# Tuning a nanobody against ribosomal protein uL23

Target, the bacterial large ribosomal subunit protein uL23: MISSYDIVRTLLRTEKGTHIEPERKYLFQVSKAANKVQIKKAVEEIYSVKVQDVNTGILPGKQKRVRQEYGYTPDWKKAIVTLKEGFKIDVT

Starting nanobody (VHH): QVQLQESGGGLVQAGGSLRLSCAASGSTVSTNNVTWYRQAPGKQREWVATMFSSGRLDYASSVEGRFTLSRDNAKNTVYLQMNSLKPEDTAVYYCNLVKGGTQYWGQGTQVTVSS

Predicted complex (target, then binder):
Amino acid sequence: MISSYDIVRTLLRTEKGTHIEPERKYLFQVSKAANKVQIKKAVEEIYSVKVQDVNTGILPGKQKRVRQEYGYTPDWKKAIVTLKEGFKIDVT
Amino acid sequence: QVQLQESGGGLVQAGGSLRLSCAASGSTVSTNNVTWYRQAPGKQREWVATMFSSGRLDYASSVEGRFTLSRDNAKNTVYLQMNSLKPEDTAVYYCNLVKGGTQYWGQGTQVTVSS
């Protein structure tokens, strides 16, 4: 069984990631193979929150080439996860 | 408010065992997700195992079969029983509790496995 932790790796605390947090949007590094449904369920389970929407894309700053001339492609991608009103993800 | 205290780390020979404890105050371990992470010098923090509020237990593949989560609700404490320890398990082990989207971390306890 694939764990939610195999799907969602890290909440990215970059300047861009933290900038969108007031809009209930959080930037995650997620499995390249994960679809939006899997990401939603994983974030909800790991962080005890409710997800409104998930948007996925290529992780900024990848250094490896698609053709593998310099190595293999990363196993991870980015996702912007929007939480339902009343929910936040925080660290104290 | 919420505070986590890890204990039980130490030096042990390969093949040995240790039991880590994560004692919580300000929140209950039985109604929240409690997770163990570890971090070796120069490496990223690595997920080890989670006890979900539902009671479900998930383990990283590198520790499955060797590490076991348990809980004592009266002491508000989660345990990580680590058996068949290997030098690769050497790290600072951190306890994490998630309550309503907020993460709380303990200070960590050092585990060192000598060959």

The site on uL23 took in the helical residues Y5, E45, I46 and Y47, the loop residue S3, and a loop running from F87 to T92 at the end of the chain. The nanobody met it with all three CDR loops and part of its framework. Numbering runs sequentially along each chain and follows no antibody scheme.

Every structure here was a computer model, and every effect on binding was predicted from those models rather than measured. Each variant was compared with the parent sequence, meaning the best design up to that point, and its swaps were carried forward only if it came out ahead.

## 1. N to D at position 33

The nanobody's N33, in CDR1, hydrogen-bonded to the backbone of target E45 and I46. With aspartate there, the variant was predicted to bind far more weakly.

No reliable pose emerged. Asparagine can donate hydrogen bonds to backbone carbonyls, whereas aspartate cannot, and its negative charge probably sat badly near E45.

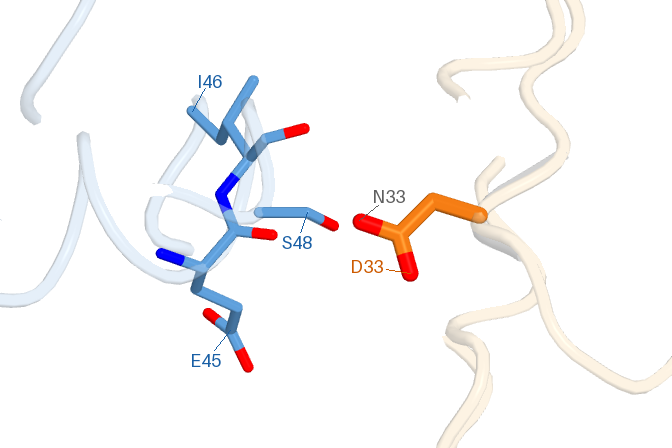
N to D at position 33, overlaid on the parent's pose near E45, I46 and S48, with the old side chain gray, the new one orange and target residues blue. Here and below, any dashes link polar atoms that lie close in one sampled model; the text goes by what most predictions agree on, which may be fewer bonds.

## 2. G to F at position 101

G101, in CDR3, made backbone-to-backbone hydrogen bonds with target Y47 and D90. The swap left the modelled interaction much weaker.

The complex could not be placed with confidence. Having no side chain, glycine lets two backbones approach closely, and a phenyl ring may have obstructed that approach.

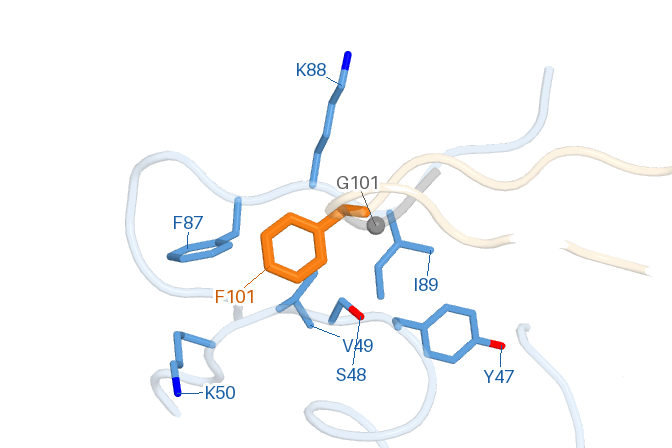
G to F at position 101, overlaid on the parent's pose among target Y47, V49, F87 and I89.

## 3. F to N at position 52, G to I at position 101

F52, in CDR2, rested against target Y5 and E45, while G101 bonded to the backbone at Y47 and D90. This variant was a far poorer predicted binder.

Its pose was uncertain. Asparagine offered less nonpolar surface, and branched isoleucine may have crowded the CDR3 backbone, but the two effects could not be separated.

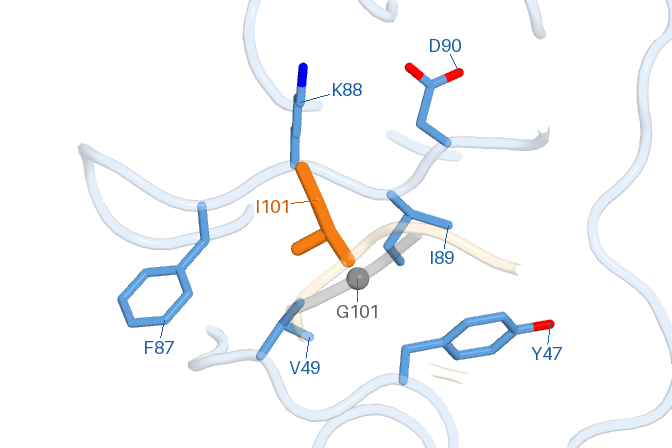
G to I at position 101, overlaid on the parent's pose near target Y47, V49, I89 and D90.

## 4. T to S at position 28, D to R at position 58

T28, in CDR1, had no lasting contact with the target. D58, in CDR2, lay against target S3 and hydrogen-bonded to it. Together, the swaps were predicted to weaken binding.

There was no dependable pose to inspect. Position 58 was the likelier cause, since a short acid at the interface became a long base, though neither swap was tried alone.

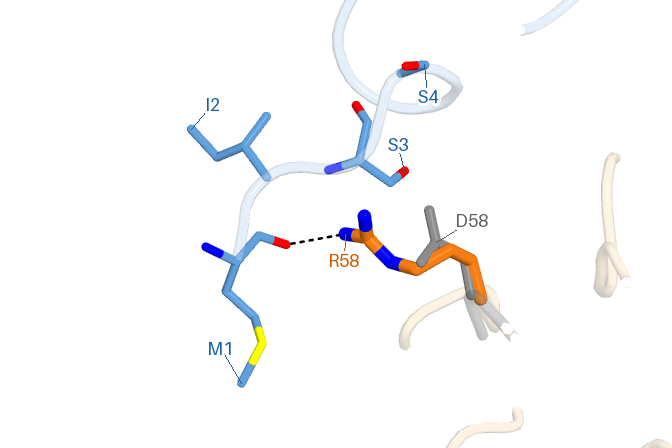
D to R at position 58, beside target M1, I2, S3 and S4.

## 5. T to I at position 35, Q to H at position 103

T35, in CDR1, hydrogen-bonded to target Y5. Q103, in CDR3, leaned on target Y47 and V91, and its backbone bonded to those of D90 and T92. The modelled interaction got far weaker.

The model settled on no clear arrangement. Isoleucine may have been too bulky beside Y5, or histidine's ring may have fitted poorly between Y47 and V91.

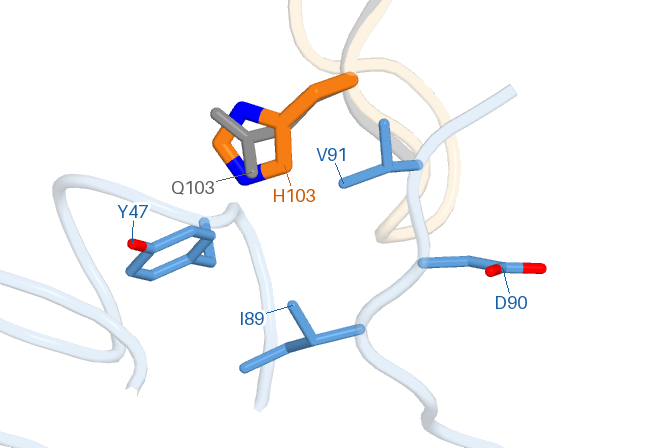
Q to H at position 103, overlaid on the parent's pose near target Y47, D90 and V91.

## 6. T to I at position 50, R to Y at position 56

Both positions lay in CDR2, where T50 touched and hydrogen-bonded to target Y5, and R56 formed a salt bridge with target E45. Predicted binding fell sharply.

No trustworthy pose was found. The swaps removed a hydroxyl and a positive charge that each had a partner, and either loss could have mattered.

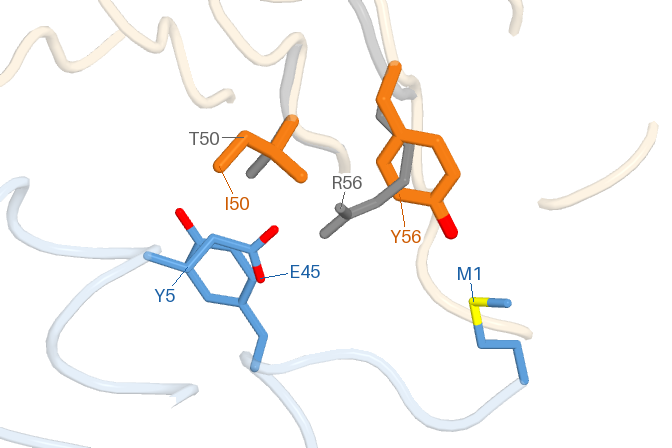
R to Y at position 56 and T to I at position 50, overlaid on the parent's pose near target M1, Y5 and E45.

## 7. D to Q at position 58, G to N at position 101

D58 hydrogen-bonded to target S3, and G101 to the backbone of target Y47 and D90. The result was a much poorer predicted binder.

The docking was uncertain. Asparagine can often adopt glycine-like backbone angles, so if position 101 was responsible, lack of room was a plausible cause. Glutamine's share was unknown.

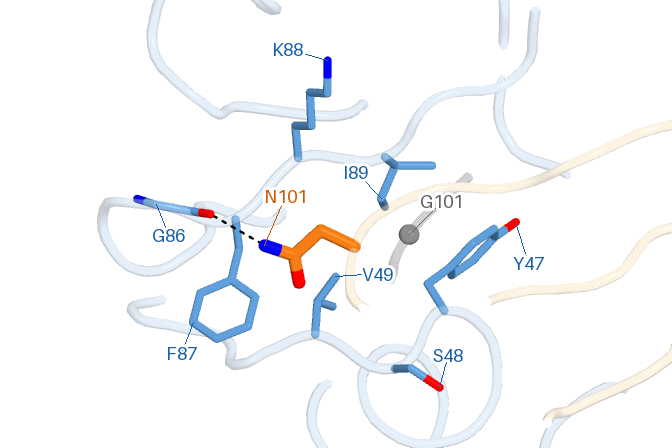
G to N at position 101, among target Y47, V49, F87 and I89.

## 8. T to A at position 35, Q to V at position 103

T35 hydrogen-bonded to target Y5, while Q103 lay against target Y47 and V91 and paired its backbone with D90 and T92. This variant was predicted to bind more tightly and became the parent sequence.

A35 only grazed Y5. V103 kept the contacts with Y47 and V91 and the backbone bond to D90, though the bond to T92 was not seen. Valine is nonpolar and favors an extended backbone, which plausibly suited this spot. Neither swap could be credited alone, but the hydrogen bond from position 35 was evidently dispensable.

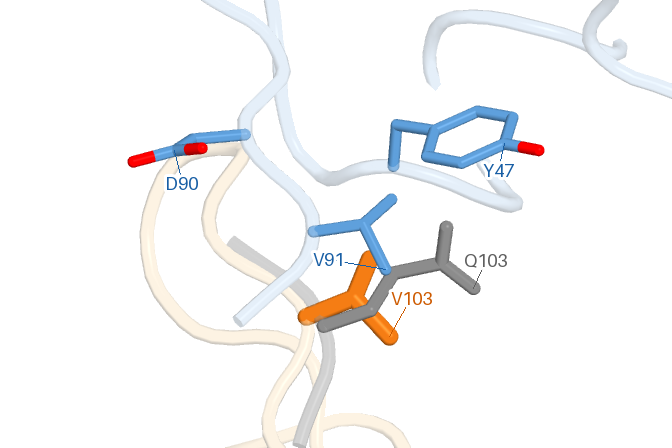
Q to V at position 103, beside target Y47, D90 and V91.

## 9. G to H at position 100, Y to H at position 104

In CDR3, G100 brushed target Y47, S48, V49 and K88, and Y104 had no consistent target contact in this parent. The modelled interaction was about as strong as before, so neither swap was kept.

H100 rested on target F87, while H104 found no steady partner. Either the new contact added little or the swap at 104 offset it.

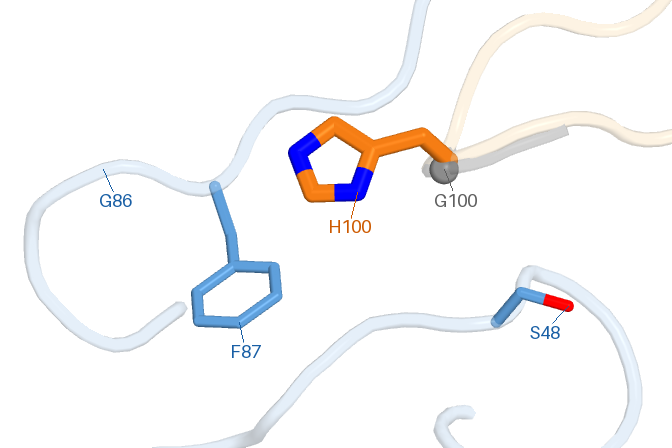
G to H at position 100, near target S48, G86 and F87.

## 10. T to I at position 50, F to K at position 52

T50 hydrogen-bonded to target Y5, and F52 lay over target Y5 and E45. The variant was predicted to bind much more weakly.

Its placement was unresolved. Both swaps altered the surroundings of Y5, one removing a hydroxyl and the other an aromatic ring. Isoleucine at 50 had now appeared in two large losses, which made it a suspect.

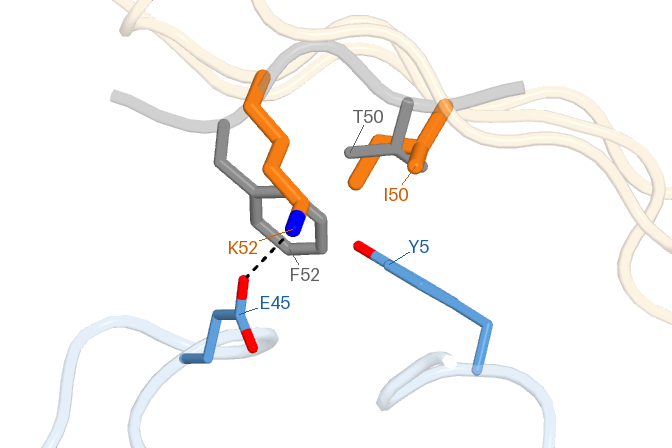
F to K at position 52 and T to I at position 50, beside target Y5 and E45.

## 11. G to T at position 100

G100 made only glancing contact with target Y47, S48, V49 and K88. Threonine gave a better predicted binder, which became the parent sequence.

T100 sat against target F87. Histidine had reached F87 too, in a variant with no net gain, so that contact may not have been the whole explanation. Threonine's compact, branched side chain might also have steadied the loop.

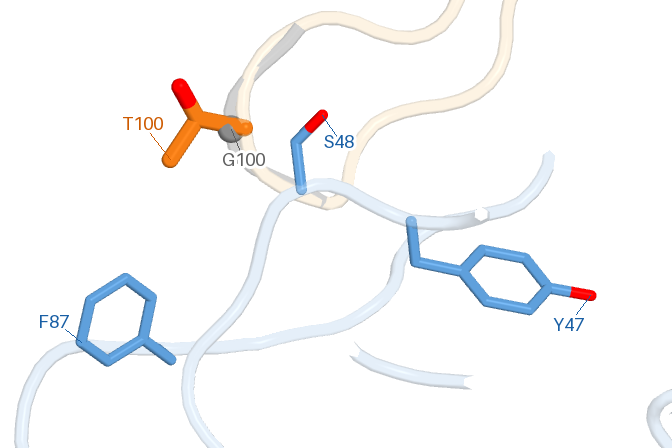
G to T at position 100, near target Y47, S48 and F87.

## 12. G to S at position 101, Y to F at position 104

G101 bonded to the backbone of target Y47 and D90, and in this parent Y104 rested on target T92. The modelled interaction became far weaker.

No convincing pose resulted. Phenylalanine preserved the ring at 104, so suspicion fell mainly on position 101, where even serine may have been too large.

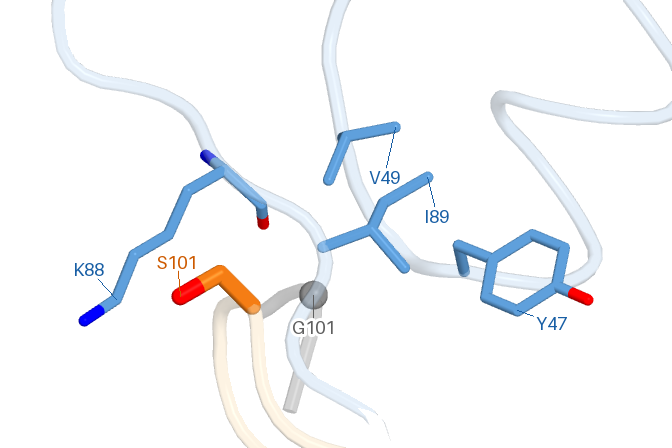
G to S at position 101, overlaid on the parent's pose near target Y47, V49, K88 and I89.

## 13. G to L at position 101

G101 linked CDR3 to the backbone of target Y47 and D90. Leucine made the nanobody a far poorer predicted binder.

The model gave no firm pose. Despite nonpolar target residues nearby, a side chain here probably cost more in backbone fit than it could repay in buried surface.

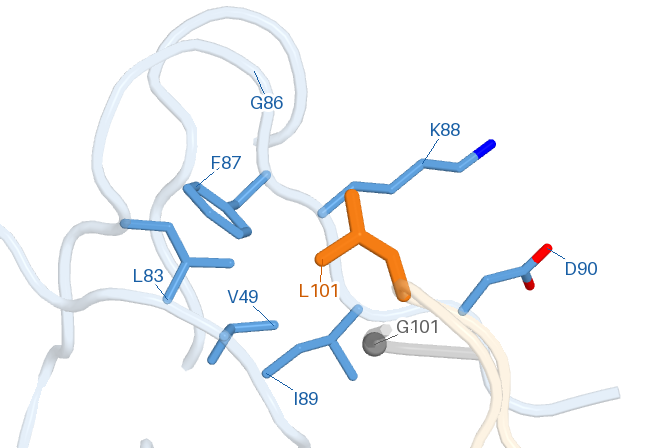
G to L at position 101, overlaid on the parent's pose among target V49, L83, F87 and I89.

## 14. N to R at position 33

N33 hydrogen-bonded to the backbone of target E45 and I46. With arginine, predicted binding was much weaker.

The complex had no well-defined pose. Arginine can donate hydrogen bonds and complements the charge of E45, but it was probably too long. Taken with the aspartate result, this suggested a need for a short, neutral donor.

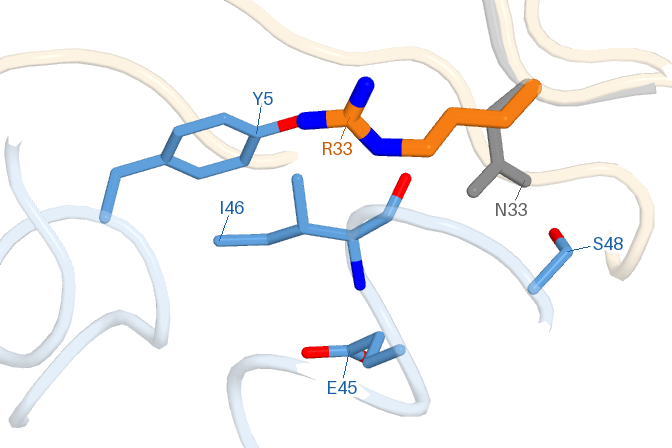
N to R at position 33, overlaid on the parent's pose near target Y5, E45, I46 and S48.

## 15. F to K at position 52

F52 lay against target Y5 and E45. On its own, this swap was predicted to weaken binding.

K52 formed a salt bridge with E45, but the nanobody's R56 lost its own bridge to that residue, and N33 lost its bond to target I46. Lysine seemed to trade one salt bridge for another while giving up nonpolar contact. The loss was milder than in variant 10, hinting that isoleucine at 50 had added harm there, although the parents differed.

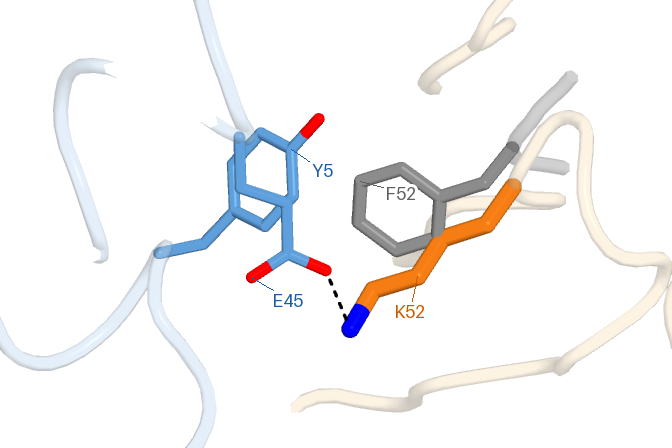
F to K at position 52, beside target Y5 and E45.

## 16. F to L at position 52, D to L at position 58

F52 touched target Y5 and E45, and D58 hydrogen-bonded to target S3. The modelled interaction got stronger, and the variant became the parent sequence.

L52 stayed against E45, while L58 gave up the S3 bond and settled on Y5. The two leucines appeared to divide the surface that F52 had covered, and removing an acid may have eased burial. Their separate contributions were unknown.

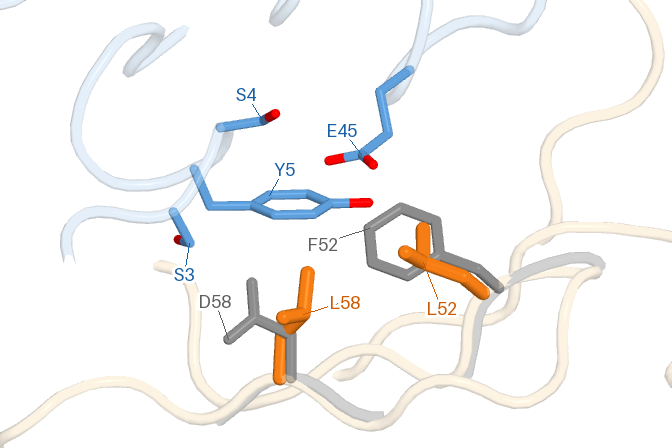
D to L at position 58 and F to L at position 52, near target S3, S4, Y5 and E45.

## 17. G to F at position 101

G101 still bonded to the backbone of target Y47 and D90. Repeated on the current parent, this swap was predicted to bind far more weakly.

This time a pose was available. F101 lay against target F87 and K88 and kept the D90 bond, and the nanobody's T102 gained contact with D90. However, the backbone bond to Y47 disappeared, as did the hydrogen bond from the nanobody's T50 to target Y5. The ring probably shifted the whole nanobody to make room for itself.

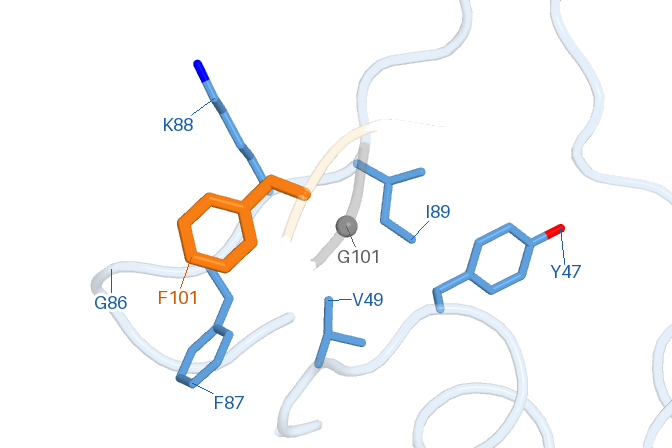
G to F at position 101, among target Y47, V49, F87 and K88.

## The best design and what uL23 wants

Variant 16 was the best overall and a far better predicted binder than the start. It carried T to A at position 35, F to L at position 52, D to L at position 58, G to T at position 100 and Q to V at position 103.

Final sequence: QVQLQESGGGLVQAGGSLRLSCAASGSTVSTNNVAWYRQAPGKQREWVATMLSSGRLLYASSVEGRFTLSRDNAKNTVYLQMNSLKPEDTAVYYCNLVKTGTVYWGQGTQVTVSS

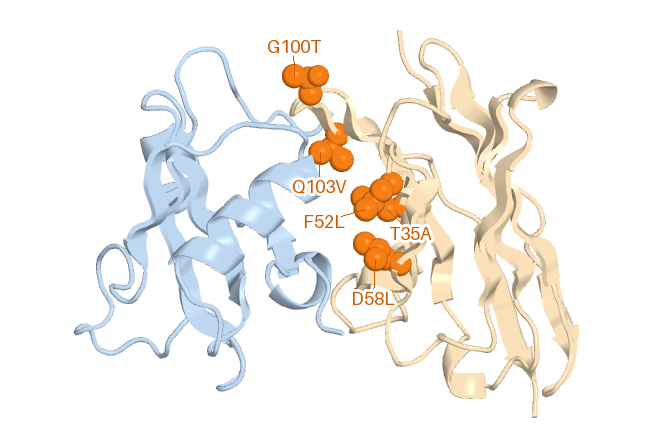
The whole final complex, with the target pale blue, the nanobody pale orange and the side chains that differ from the start as orange spheres.

In the confidently modelled final interface, CDR3 paired its backbone with the target's, G101 with Y47 and D90, and V103 with D90 and T92. The nanobody's V98 and V103 lay against target Y47, V103 also met V91, and Y104 rested on T92. Target Y5 was surrounded by the nanobody's W47, T50 and L58. L52 touched target E45, N33 bonded to the backbone of E45 and I46, and framework Q44 hydrogen-bonded to target R9. Neither R56's salt bridge nor T100's contact with F87 featured among these final contacts.

The predictions favored glycine at nanobody position 101, a short neutral hydrogen-bond donor at 33, and a small hydroxyl-bearing residue at 50, though that position was never changed alone. They also favored threonine at 100 and, as pairs, alanine at 35 with valine at 103, and leucines at 52 and 58. They argued against any side chain at 101, either charge at 33, lysine at 52, and probably isoleucine at 50. In these models, uL23 favored compact, mostly nonpolar side chains around its Y5 and Y47, provided the hydrogen bonds to its backbone had room to form.